# Side-chain swaps in a minibinder against an Enterococcus 4'-phosphopantetheinyl transferase domain-containing protein

A helical glutamate, ringed by binder side chains, was the most distinctive residue of the site on the target, a 4'-phosphopantetheinyl transferase domain-containing protein from Enterococcus. All structures and changes in binding reported here were computed, not measured.

Target sequence: MMDEAIIILKEQVGITTQETDWGFESVTAEREELDPTIIKVTNTDLPKLVLTHLYLYVEQESGKDFVVYFITDTTSSCEYTRGILVEGKLHWYSYGESHD

Starting 94-residue minibinder: NSEEKFLKKARKAFKKIGKSKEESLKEAIEFLEENEDEIEIEDEDIEQVEKAKGNKNVIMNLMAHIAQRAKRSKDPKRILKYARKALALWKQLQ

Predicted starting complex, target first:
Amino acid sequence: MMDEAIIILKEQVGITTQETDWGFESVTAEREELDPTIIKVTNTDLPKLVLTHLYLYVEQESGKDFVVYFITDTTSSCEYTRGILVEGKLHWYSYGESHD
Amino acid sequence: NSEEKFLKKARKAFKKIGKSKEESLKEAIEFLEENEDEIEIEDEDIEQVEKAKGNKNVIMNLMAHIAQRAKRSKDPKRILKYARKALALWKQLQ
Repeated sequence: MMDEAIIILKEQVGITTQETDWGFESVTAEREELDPTIIKVTNTDLPKLVLTHLYLYVEQESGKDFVVYFITDTTSSCEYTRGILVEGKLHWYSYGESHD
Repeated sequence: NSEEKFLKKARKAFKKIGKSKEESLKEAIEFLEENEDEIEIEDEDIEQVEKAKGNKNVIMNLMAHIAQRAKRSKDPKRILKYARKALALWKQLQ
């Protein structure tokens, strides 16, 4: 998922980063604990418990906060949604795709 | 009893955290420092939190996101788990 976060930020925002630029947090959370900005665009009824994966980058000169998030089931086998928050605002998102 | 009192205290503190990044950081740090002995960070909490090399801003912003998640939680045990993660991040800066 770190590799995906780096690719997504480059493709959708045009910023190139390295793994050492990022912070990461992954935790089981209740759907009501998720950022309302993410919830508003989620088309699928999320289960009560999900895994939330946050990859955070702060652009050095601007101080801008970039979050690439992935929301999956608790086994990380099914992805419901992914997206980018820029300064807490939704910049881009996608519904989960089949992982073949 | 004392566990229940602490869990209620944590929920109340995080429920009052402000919406801005700066307010949530300040209020979360104050709670974490005042209650460090009761939170008890485990090695697992440290291992689950990745550290950006030399990047204070990333760590501070992760703490803010975790504090906001705790604010939205209705489960005191989950709030304590989030507080442990935030304290582990805070200790990386010390």

That glutamate, target Glu33, adjoined strands bearing both acidic and hydrophobic side chains, which the binder covered mainly with helices 4 and 5. A script chose the swaps, making each mutant from the best design so far, called the parent. Residues below belong to the binder unless marked as the target's.

(1) Arginine 69 was changed to tyrosine, arginine 72 to valine and lysine 81 to arginine. In helix 4, Arg69 had formed a salt bridge with target Glu25, and Arg72 had hydrogen-bonded to the backbone of target Glu33 and Leu34. Lys81, in helix 5, had touched target Val27. Relative to the parent, predicted binding was far worse. The complex could not be modelled reliably, but losing two arginines from an acidic site was a plausible cause.

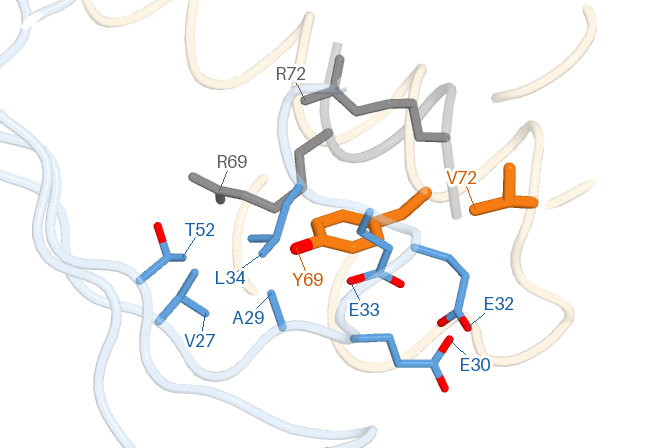
Arginine 69 to tyrosine and arginine 72 to valine, overlaid on the parent's pose, with old side chains gray, new ones orange and target residues, including Val27 and Glu33, blue. Each close-up shows one of several predicted models, with close polar atoms joined by dashes; some don't hold up in repeat predictions, and the text doesn't count them.

(2) Asparagine 57 was changed to valine and arginine 72 to isoleucine. Asn57, in helix 4, had rested on target Val58, and Arg72 on target Glu33, Leu34 and Pro36. These swaps were expected to compromise binding severely. No dependable pose emerged, although isoleucine's side chain could not have supplied the arginine's hydrogen bonds.

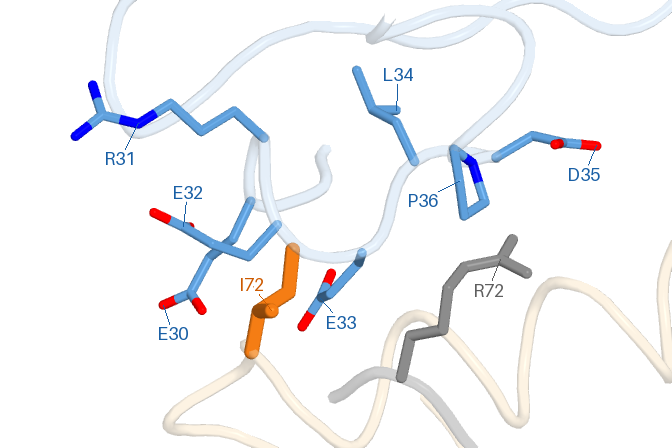
Arginine 72 to isoleucine, overlaid on the parent's pose near target Glu33, Leu34 and Pro36.

(3) The swaps were leucine 62 to serine, arginine 72 to leucine and tyrosine 82 to asparagine. Leu62, in helix 4, had covered target Gly23 and Leu56, while Arg72 and helix 5's Tyr82 had hydrogen-bonded to target Glu33. The modelling suggested much less avid binding. Placement was uncertain, but shorter side chains may have weakened both patches.

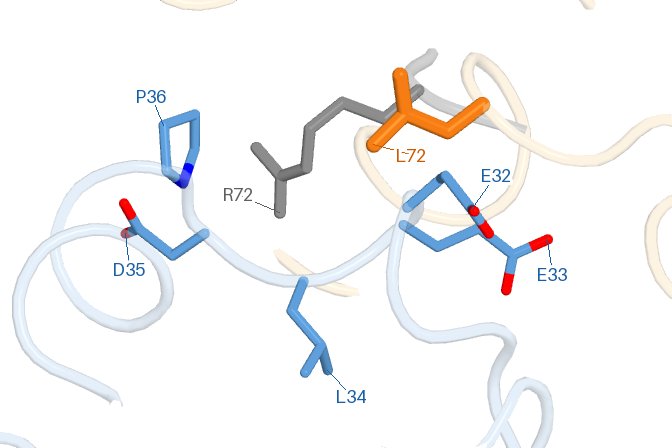
Arginine 72 to leucine, overlaid on the parent's pose near target Glu33 and Leu34.

(4) Asparagine 61 was changed to glutamine and leucine 62 to tyrosine. These helix 4 neighbours had both touched target Leu56, and Asn61 had hydrogen-bonded to target Asp65. Carrying them, the binder was predicted to attach less firmly. Tyr62 hydrogen-bonded to the backbone of target Gly23, Phe24 and Glu25, but Gln61 lacked the bond to target Asp65, and Arg69 and Tyr82 left target Val27. The losses apparently outweighed the gains.

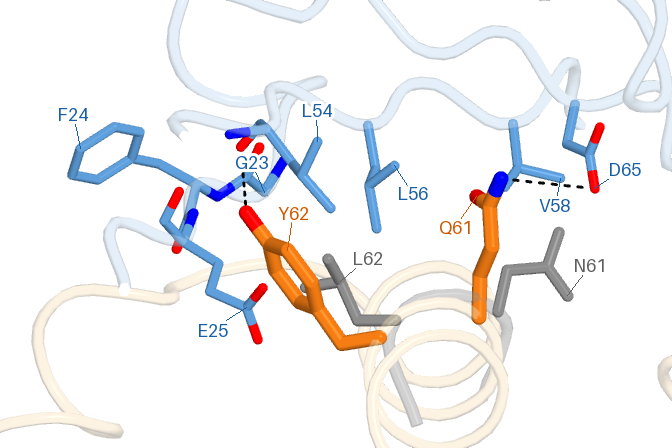
Leucine 62 to tyrosine and asparagine 61 to glutamine, near target Gly23, Leu56 and Asp65.

(5) This mutant combined arginine 72 to histidine, arginine 78 to isoleucine and lysine 85 to proline. Both arginines had hydrogen-bonded to the target's backbone. In helix 5, Arg78 had also paired with target Glu33, and Lys85 had lain against target Glu25 and Val27. According to the prediction, it bound far worse than the parent. No trustworthy complex resulted; lost positive charge and a helix-disrupting proline were both possible reasons.

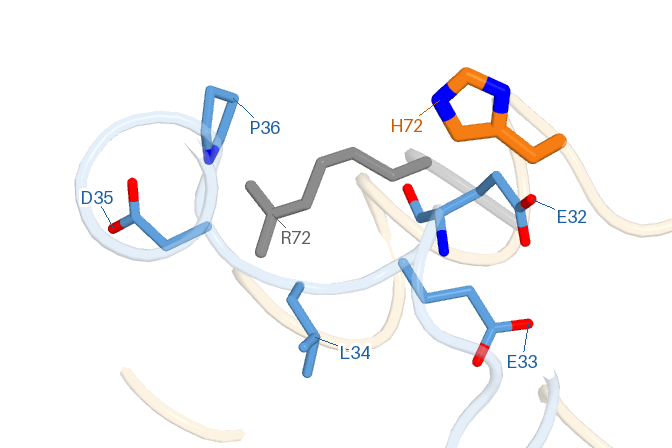
Arginine 72 to histidine, overlaid on the parent's pose near target Glu33 and Leu34.

(6) The swaps were lysine 21 to tyrosine, arginine 69 to isoleucine and lysine 85 to tyrosine. Lys21, in helix 2, had grazed target Glu87, and the others had contacted target Glu25 and Val27. Computed binding fell far below the parent's. Neither tyrosine held a steady contact, and Ile69 only brushed target Glu33. Removing the positive charges beside target Glu25 probably contributed.

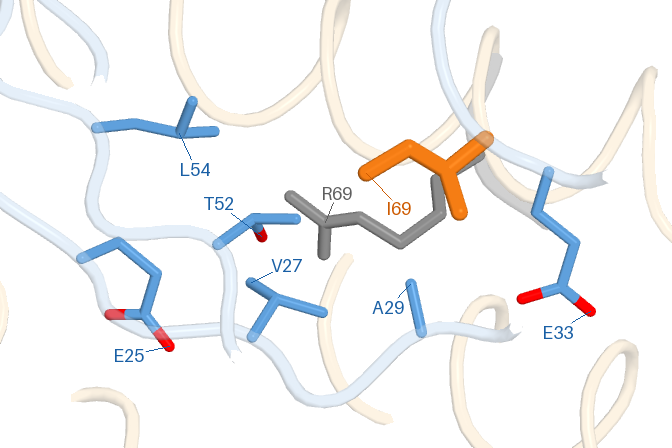
Arginine 69 to isoleucine, near target Glu25, Val27 and Glu33.

(7) Leucine 62 was changed to isoleucine and arginine 69 to glutamine. Leu62 had touched target Gly23 and Leu56, and Arg69 had paired with target Glu25. If made, these swaps would be expected to impair binding greatly. Ile62 met target Glu25 and Leu56, while Gln69 made only glancing contacts and Asn61 lost its hydrogen bond. Lys85 took over the salt bridge to target Glu25, apparently without compensating.

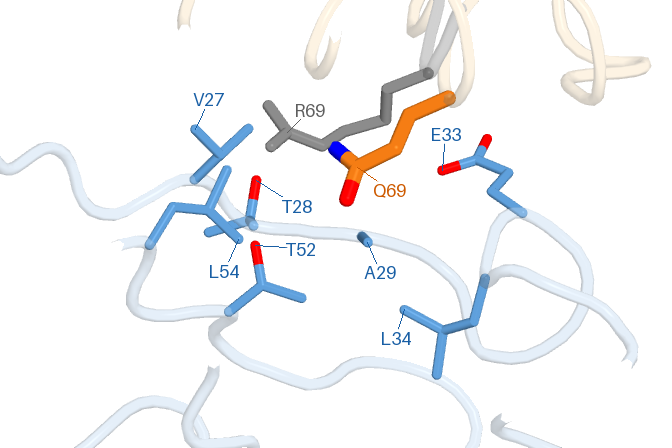
Arginine 69 to glutamine, near target Val27, Glu33 and Thr52.

(8) This mutant combined histidine 65 to isoleucine, arginine 69 to leucine and arginine 78 to tyrosine. His65, in helix 4, had touched target Val67, and the arginines had paired with target Glu25 and Glu33, respectively. With these swaps, the binder was modelled as far less avid. Its position remained unresolved, plausibly because neutral residues could replace neither salt bridge.

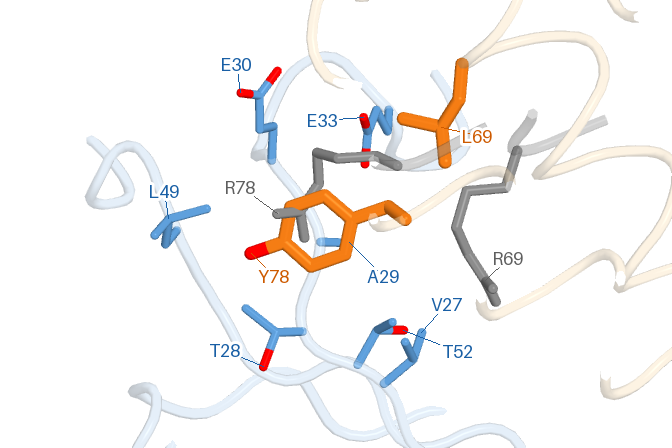
Arginine 78 to tyrosine and arginine 69 to leucine, overlaid on the parent's pose near target Val27, Glu30 and Glu33.

(9) Arginine 11 was changed to lysine and alanine 52 to leucine. Arg11, in helix 1, had made no steady target contact, and the loop residue Ala52 had skimmed target Thr20 through Gly23. The mutant was predicted to attach more firmly and became the parent. Lys11 stayed clear of the target, and Leu52 only grazed target Phe24. Packing changed elsewhere, with His65 reaching target Leu54 and Arg72 reaching target Asp35, but other contacts lapsed, leaving the gain without a clear explanation.

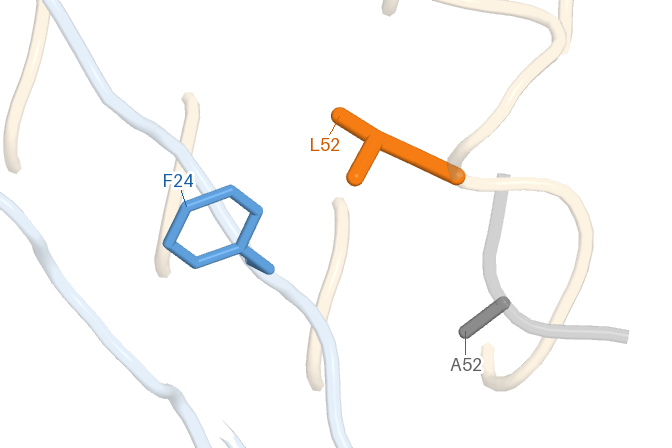
Alanine 52 to leucine beside target Phe24, with the old binder overlaid on the new pose.

(10) The swaps were leucine 52 to asparagine, asparagine 61 to leucine and histidine 65 to tyrosine. Leu52 had grazed target Phe24, Asn61 had touched target Asp65, and His65 had covered target Leu54 and Val67. The prediction placed this mutant far below the parent. The binder shifted, and of the new residues only Leu61 kept a steady contact. Its partner, the charged target Asp65, was probably a poor match for a hydrocarbon side chain.

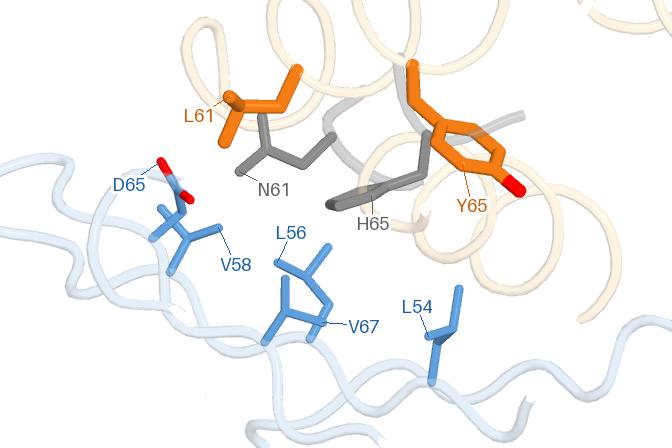
Histidine 65 to tyrosine and asparagine 61 to leucine, near target Leu54, Asp65 and Val67.

(11) Valine 58 was changed to alanine and lysine 81 to glutamate. Val58, in helix 4, had nestled against target Leu56, Tyr57 and Val58, whereas Lys81 had no steady contact in this parent. Relative to the parent, predicted binding was much weaker. Both new residues made only faint contacts, and Lys85 lost a salt bridge to target Glu25. Reduced hydrophobic packing, added negative charge near an acidic surface, or both could have been responsible.

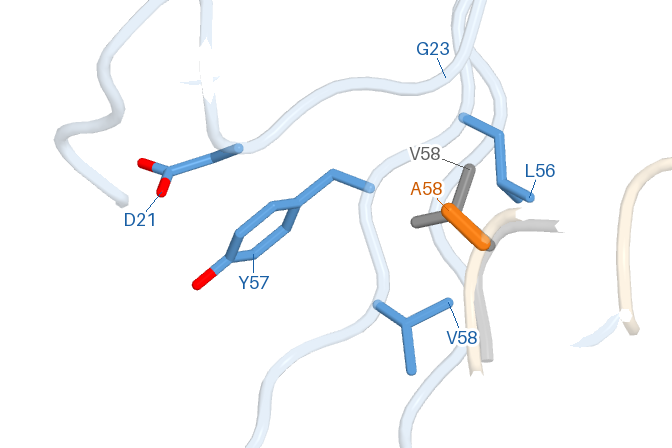
Valine 58 to alanine, near target Leu56, Tyr57 and Val58.

(12) This mutant combined lysine 8 to glutamate in helix 1, glutamate 30 to lysine in helix 2 and glycine 54 to alanine in the loop before helix 4. None of the old residues had steadily touched the target. The swaps were expected to improve binding, and all were carried forward in the new parent. Only Ala54 among them reached the target, resting on its Trp22. Leu52 gained contact with target Gly23 and Lys53 with target Thr20, and Lys21 paired with target Glu87, although Leu62 and His65 lost some packing. Alanine may have steadied the loop, but its effect was not separated from the charge reversals.

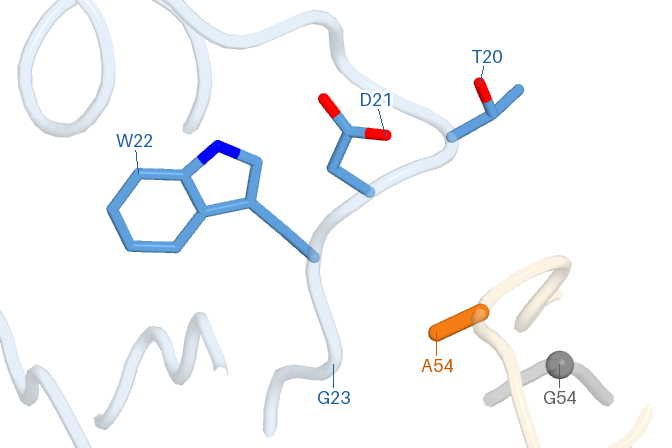
Glycine 54 to alanine, near target Thr20 and Trp22.

(13) Methionine 63 was changed to isoleucine and histidine 65 to tyrosine, both in helix 4. Met63 had lacked steady target contact, while His65 had touched target Leu56 and Val67 and hydrogen-bonded to target Asp65. The mutant was modelled as binding about as avidly as before, and the parent was retained. Ile63 stayed off the target, and Tyr65 lay against target Leu54. This packing may have offset the histidine's lost contacts.

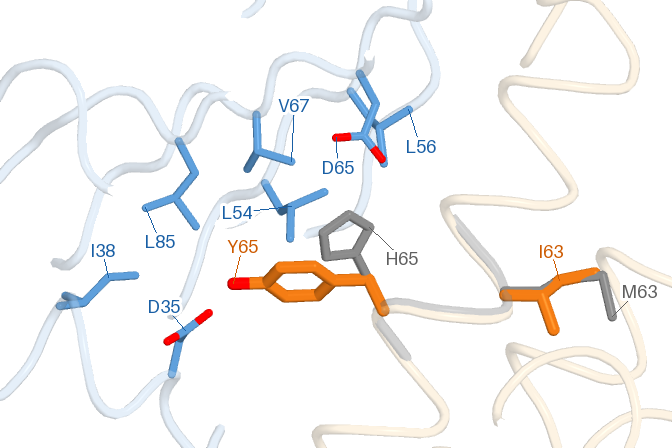
Histidine 65 to tyrosine and methionine 63 to isoleucine, with target Leu54, Leu56 and Asp65.

(14) The swaps were glutamate 3 to isoleucine, histidine 65 to arginine and arginine 69 to methionine. Glu3, in helix 1, had lain outside the interface, His65 had bonded to target Asp65, and Arg69 had paired with target Glu25. Much looser attachment was predicted. Ile3 made no steady contact, Arg65 formed a salt bridge with target Asp35, and Met69 touched target Val27. An arginine one helical turn away seemingly could not substitute for Arg69.

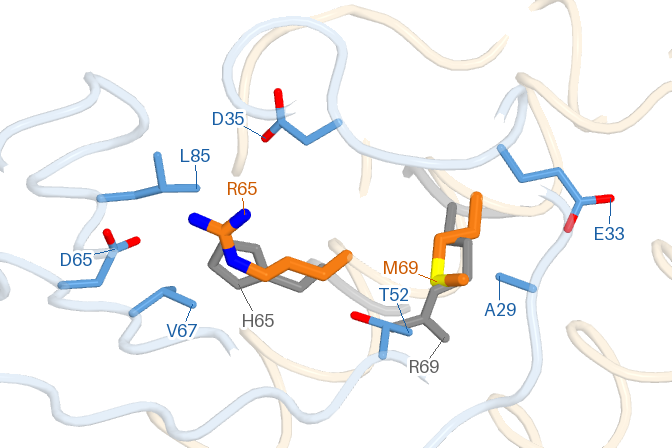
Histidine 65 to arginine and arginine 69 to methionine, near target Glu33, Asp35 and Val67.

(15) Histidine 65 was changed to tyrosine and arginine 69 to methionine. His65 had contacted target Leu56, Asp65 and Val67, and Arg69 had contacted target Glu25 and Glu33. According to the prediction, the mutant bound far worse than the parent. Tyr65 covered target Leu54 and Val67, and Met69 met target Thr52. Because Tyr65 was tolerated in mutant 13, losing Arg69 was the likelier cause.

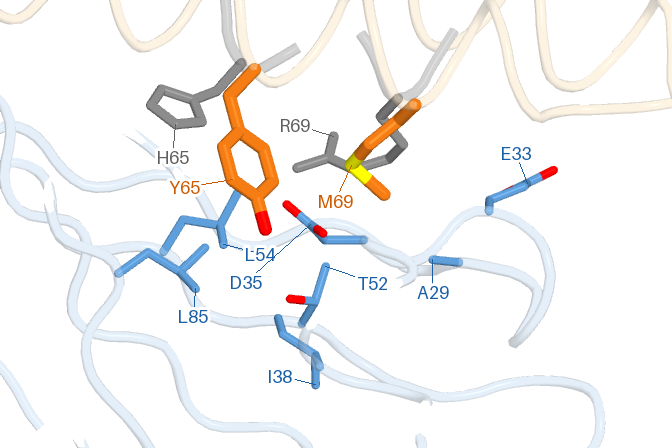
Histidine 65 to tyrosine and arginine 69 to methionine, near target Glu33, Thr52 and Leu54.

(16) This mutant combined valine 58 to methionine, arginine 69 to methionine and arginine 72 to serine. Val58 had rested on target Leu56 and Val58, Arg69 had paired with target Glu25, and Arg72 had stretched along target Glu33 through Pro36. Computed binding was far poorer than the parent's. No credible pose was found, as with the earlier mutants lacking Arg72, suggesting that its reach and hydrogen bonds helped position the binder.

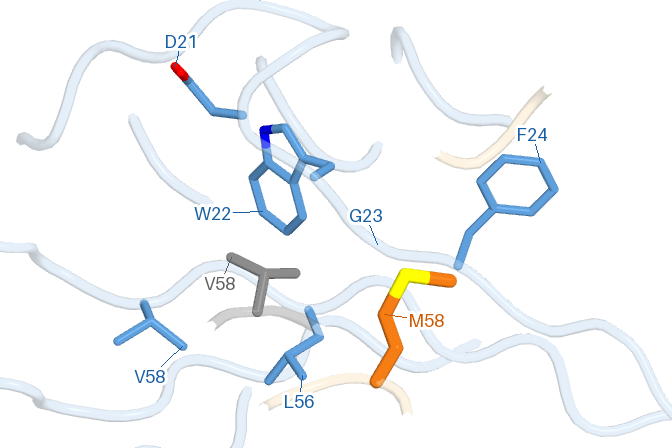
Valine 58 to methionine, overlaid on the parent's pose near target Gly23, Leu56 and Val58.

(17) The swaps were lysine 21 to alanine, lysine 53 to tyrosine and leucine 62 to isoleucine. Lys21 had bridged target Asp65 and Glu87, the loop residue Lys53 had touched target Thr20, and Leu62 had skimmed the target's strands. The modelling indicated much less avid binding. Ala21 lost contact, Tyr53 hydrogen-bonded to the backbone of target Phe24, and Ile62 met target Gly23. The binder shifted, and Leu52 left target Gly23 and Phe24. Lost salt bridges and a displaced loop may both have contributed.

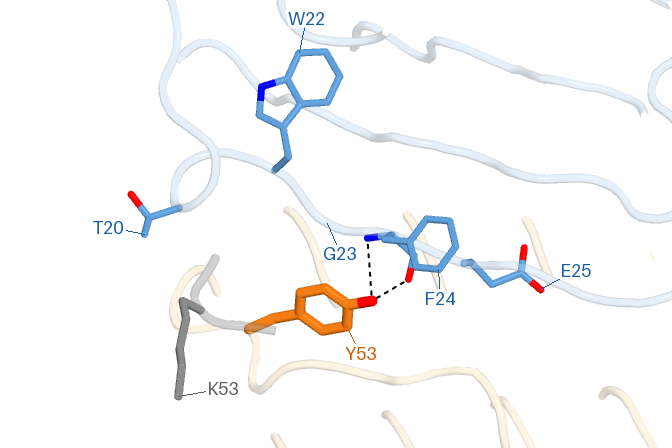
Lysine 53 to tyrosine, near target Thr20, Gly23 and Phe24.

(18) This mutant combined lysine 21 to arginine, arginine 69 to glutamine and lysine 85 to arginine. Lys21 had paired with target Asp65 and Glu87, and Arg69 with target Glu25, which Lys85 had also touched. The binder was predicted to attach far less firmly. Arg21 kept only the bridge to target Asp65, and Gln69 made faint contacts. Arg85 paired with target Glu25, so the placement of positive charge may have mattered as well as its presence.

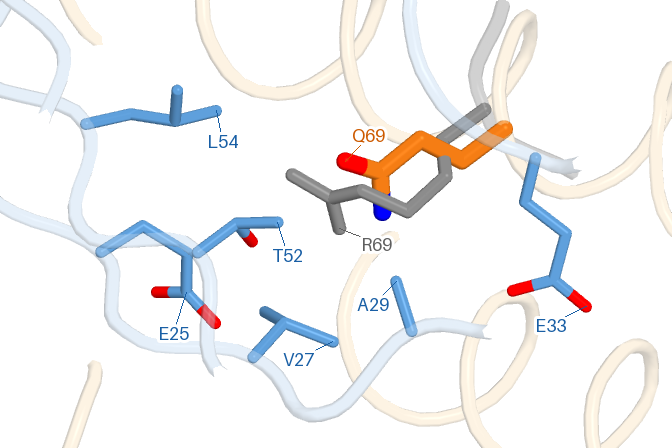
Arginine 69 to glutamine, near target Glu25, Val27 and Glu33.

(19) Valine 49 was changed to alanine and arginine 69 to methionine. Val49, in helix 3, had made no steady target contact, whereas Arg69 had spanned target Glu25 and Glu33. Predicted binding was worse than the parent's. Ala49 stayed clear, Met69 rested on target Val27 and Thr52, and Lys85 paired with target Glu25, while Lys21 lost target Glu87. Methionine's packing probably did not replace arginine's charge. The loss was smaller than in mutants 14 to 16, suggesting that the accompanying swaps also mattered.

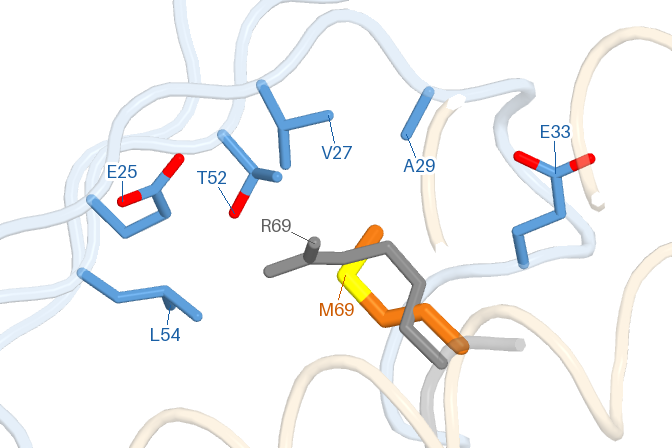
Arginine 69 to methionine, near target Glu25, Val27 and Thr52.

The best design was mutant 12, which carried lysine 8 to glutamate, arginine 11 to lysine, glutamate 30 to lysine, alanine 52 to leucine and glycine 54 to alanine. It was predicted to bind far better than the starting design, and its interface was modelled with confidence.

Final sequence: NSEEKFLEKAKKAFKKIGKSKEESLKEAIKFLEENEDEIEIEDEDIEQVEKLKANKNVIMNLMAHIAQRAKRSKDPKRILKYARKALALWKQLQ

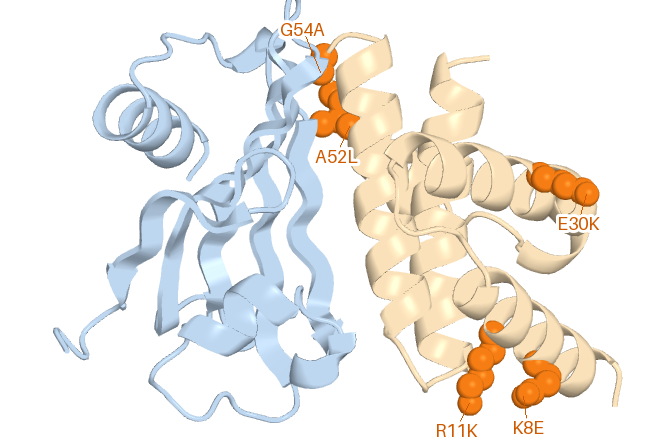
The final complex, with the target pale blue, the binder pale orange and side chains that differ from the start as orange spheres.

The predictions favored long, positively charged side chains facing the target's acids. Chief among them were Arg69, paired with target Glu25, and Arg72, bonded to the backbone of target Glu33 and Leu34. Every mutant lacking either fared worse, although neither was swapped alone. Lys21 bridged target Asp65 and Glu87, and Arg78, Lys81 and Lys85 lined the target's Glu25 to Glu30 stretch. Hydrogen bonds ran from Ser73 and Tyr82 to target Glu33, and from Asn61 and His65 to target Asp65, although tyrosine at position 65 was tolerated in one mutant.

The predictions also favored modest hydrophobic packing, with Val58 on target Leu56 and Val58, Leu52 on target Gly23 and Phe24, and Ala54 on target Trp22. Both gains came from mutants that enlarged a small residue in the loop before helix 4 while keeping the charged contacts. The combinations to avoid, as modelled, were those that neutralized interface arginines, shrank Val58 while adding an acid to helix 5, or replaced Leu62 along with a polar contact residue.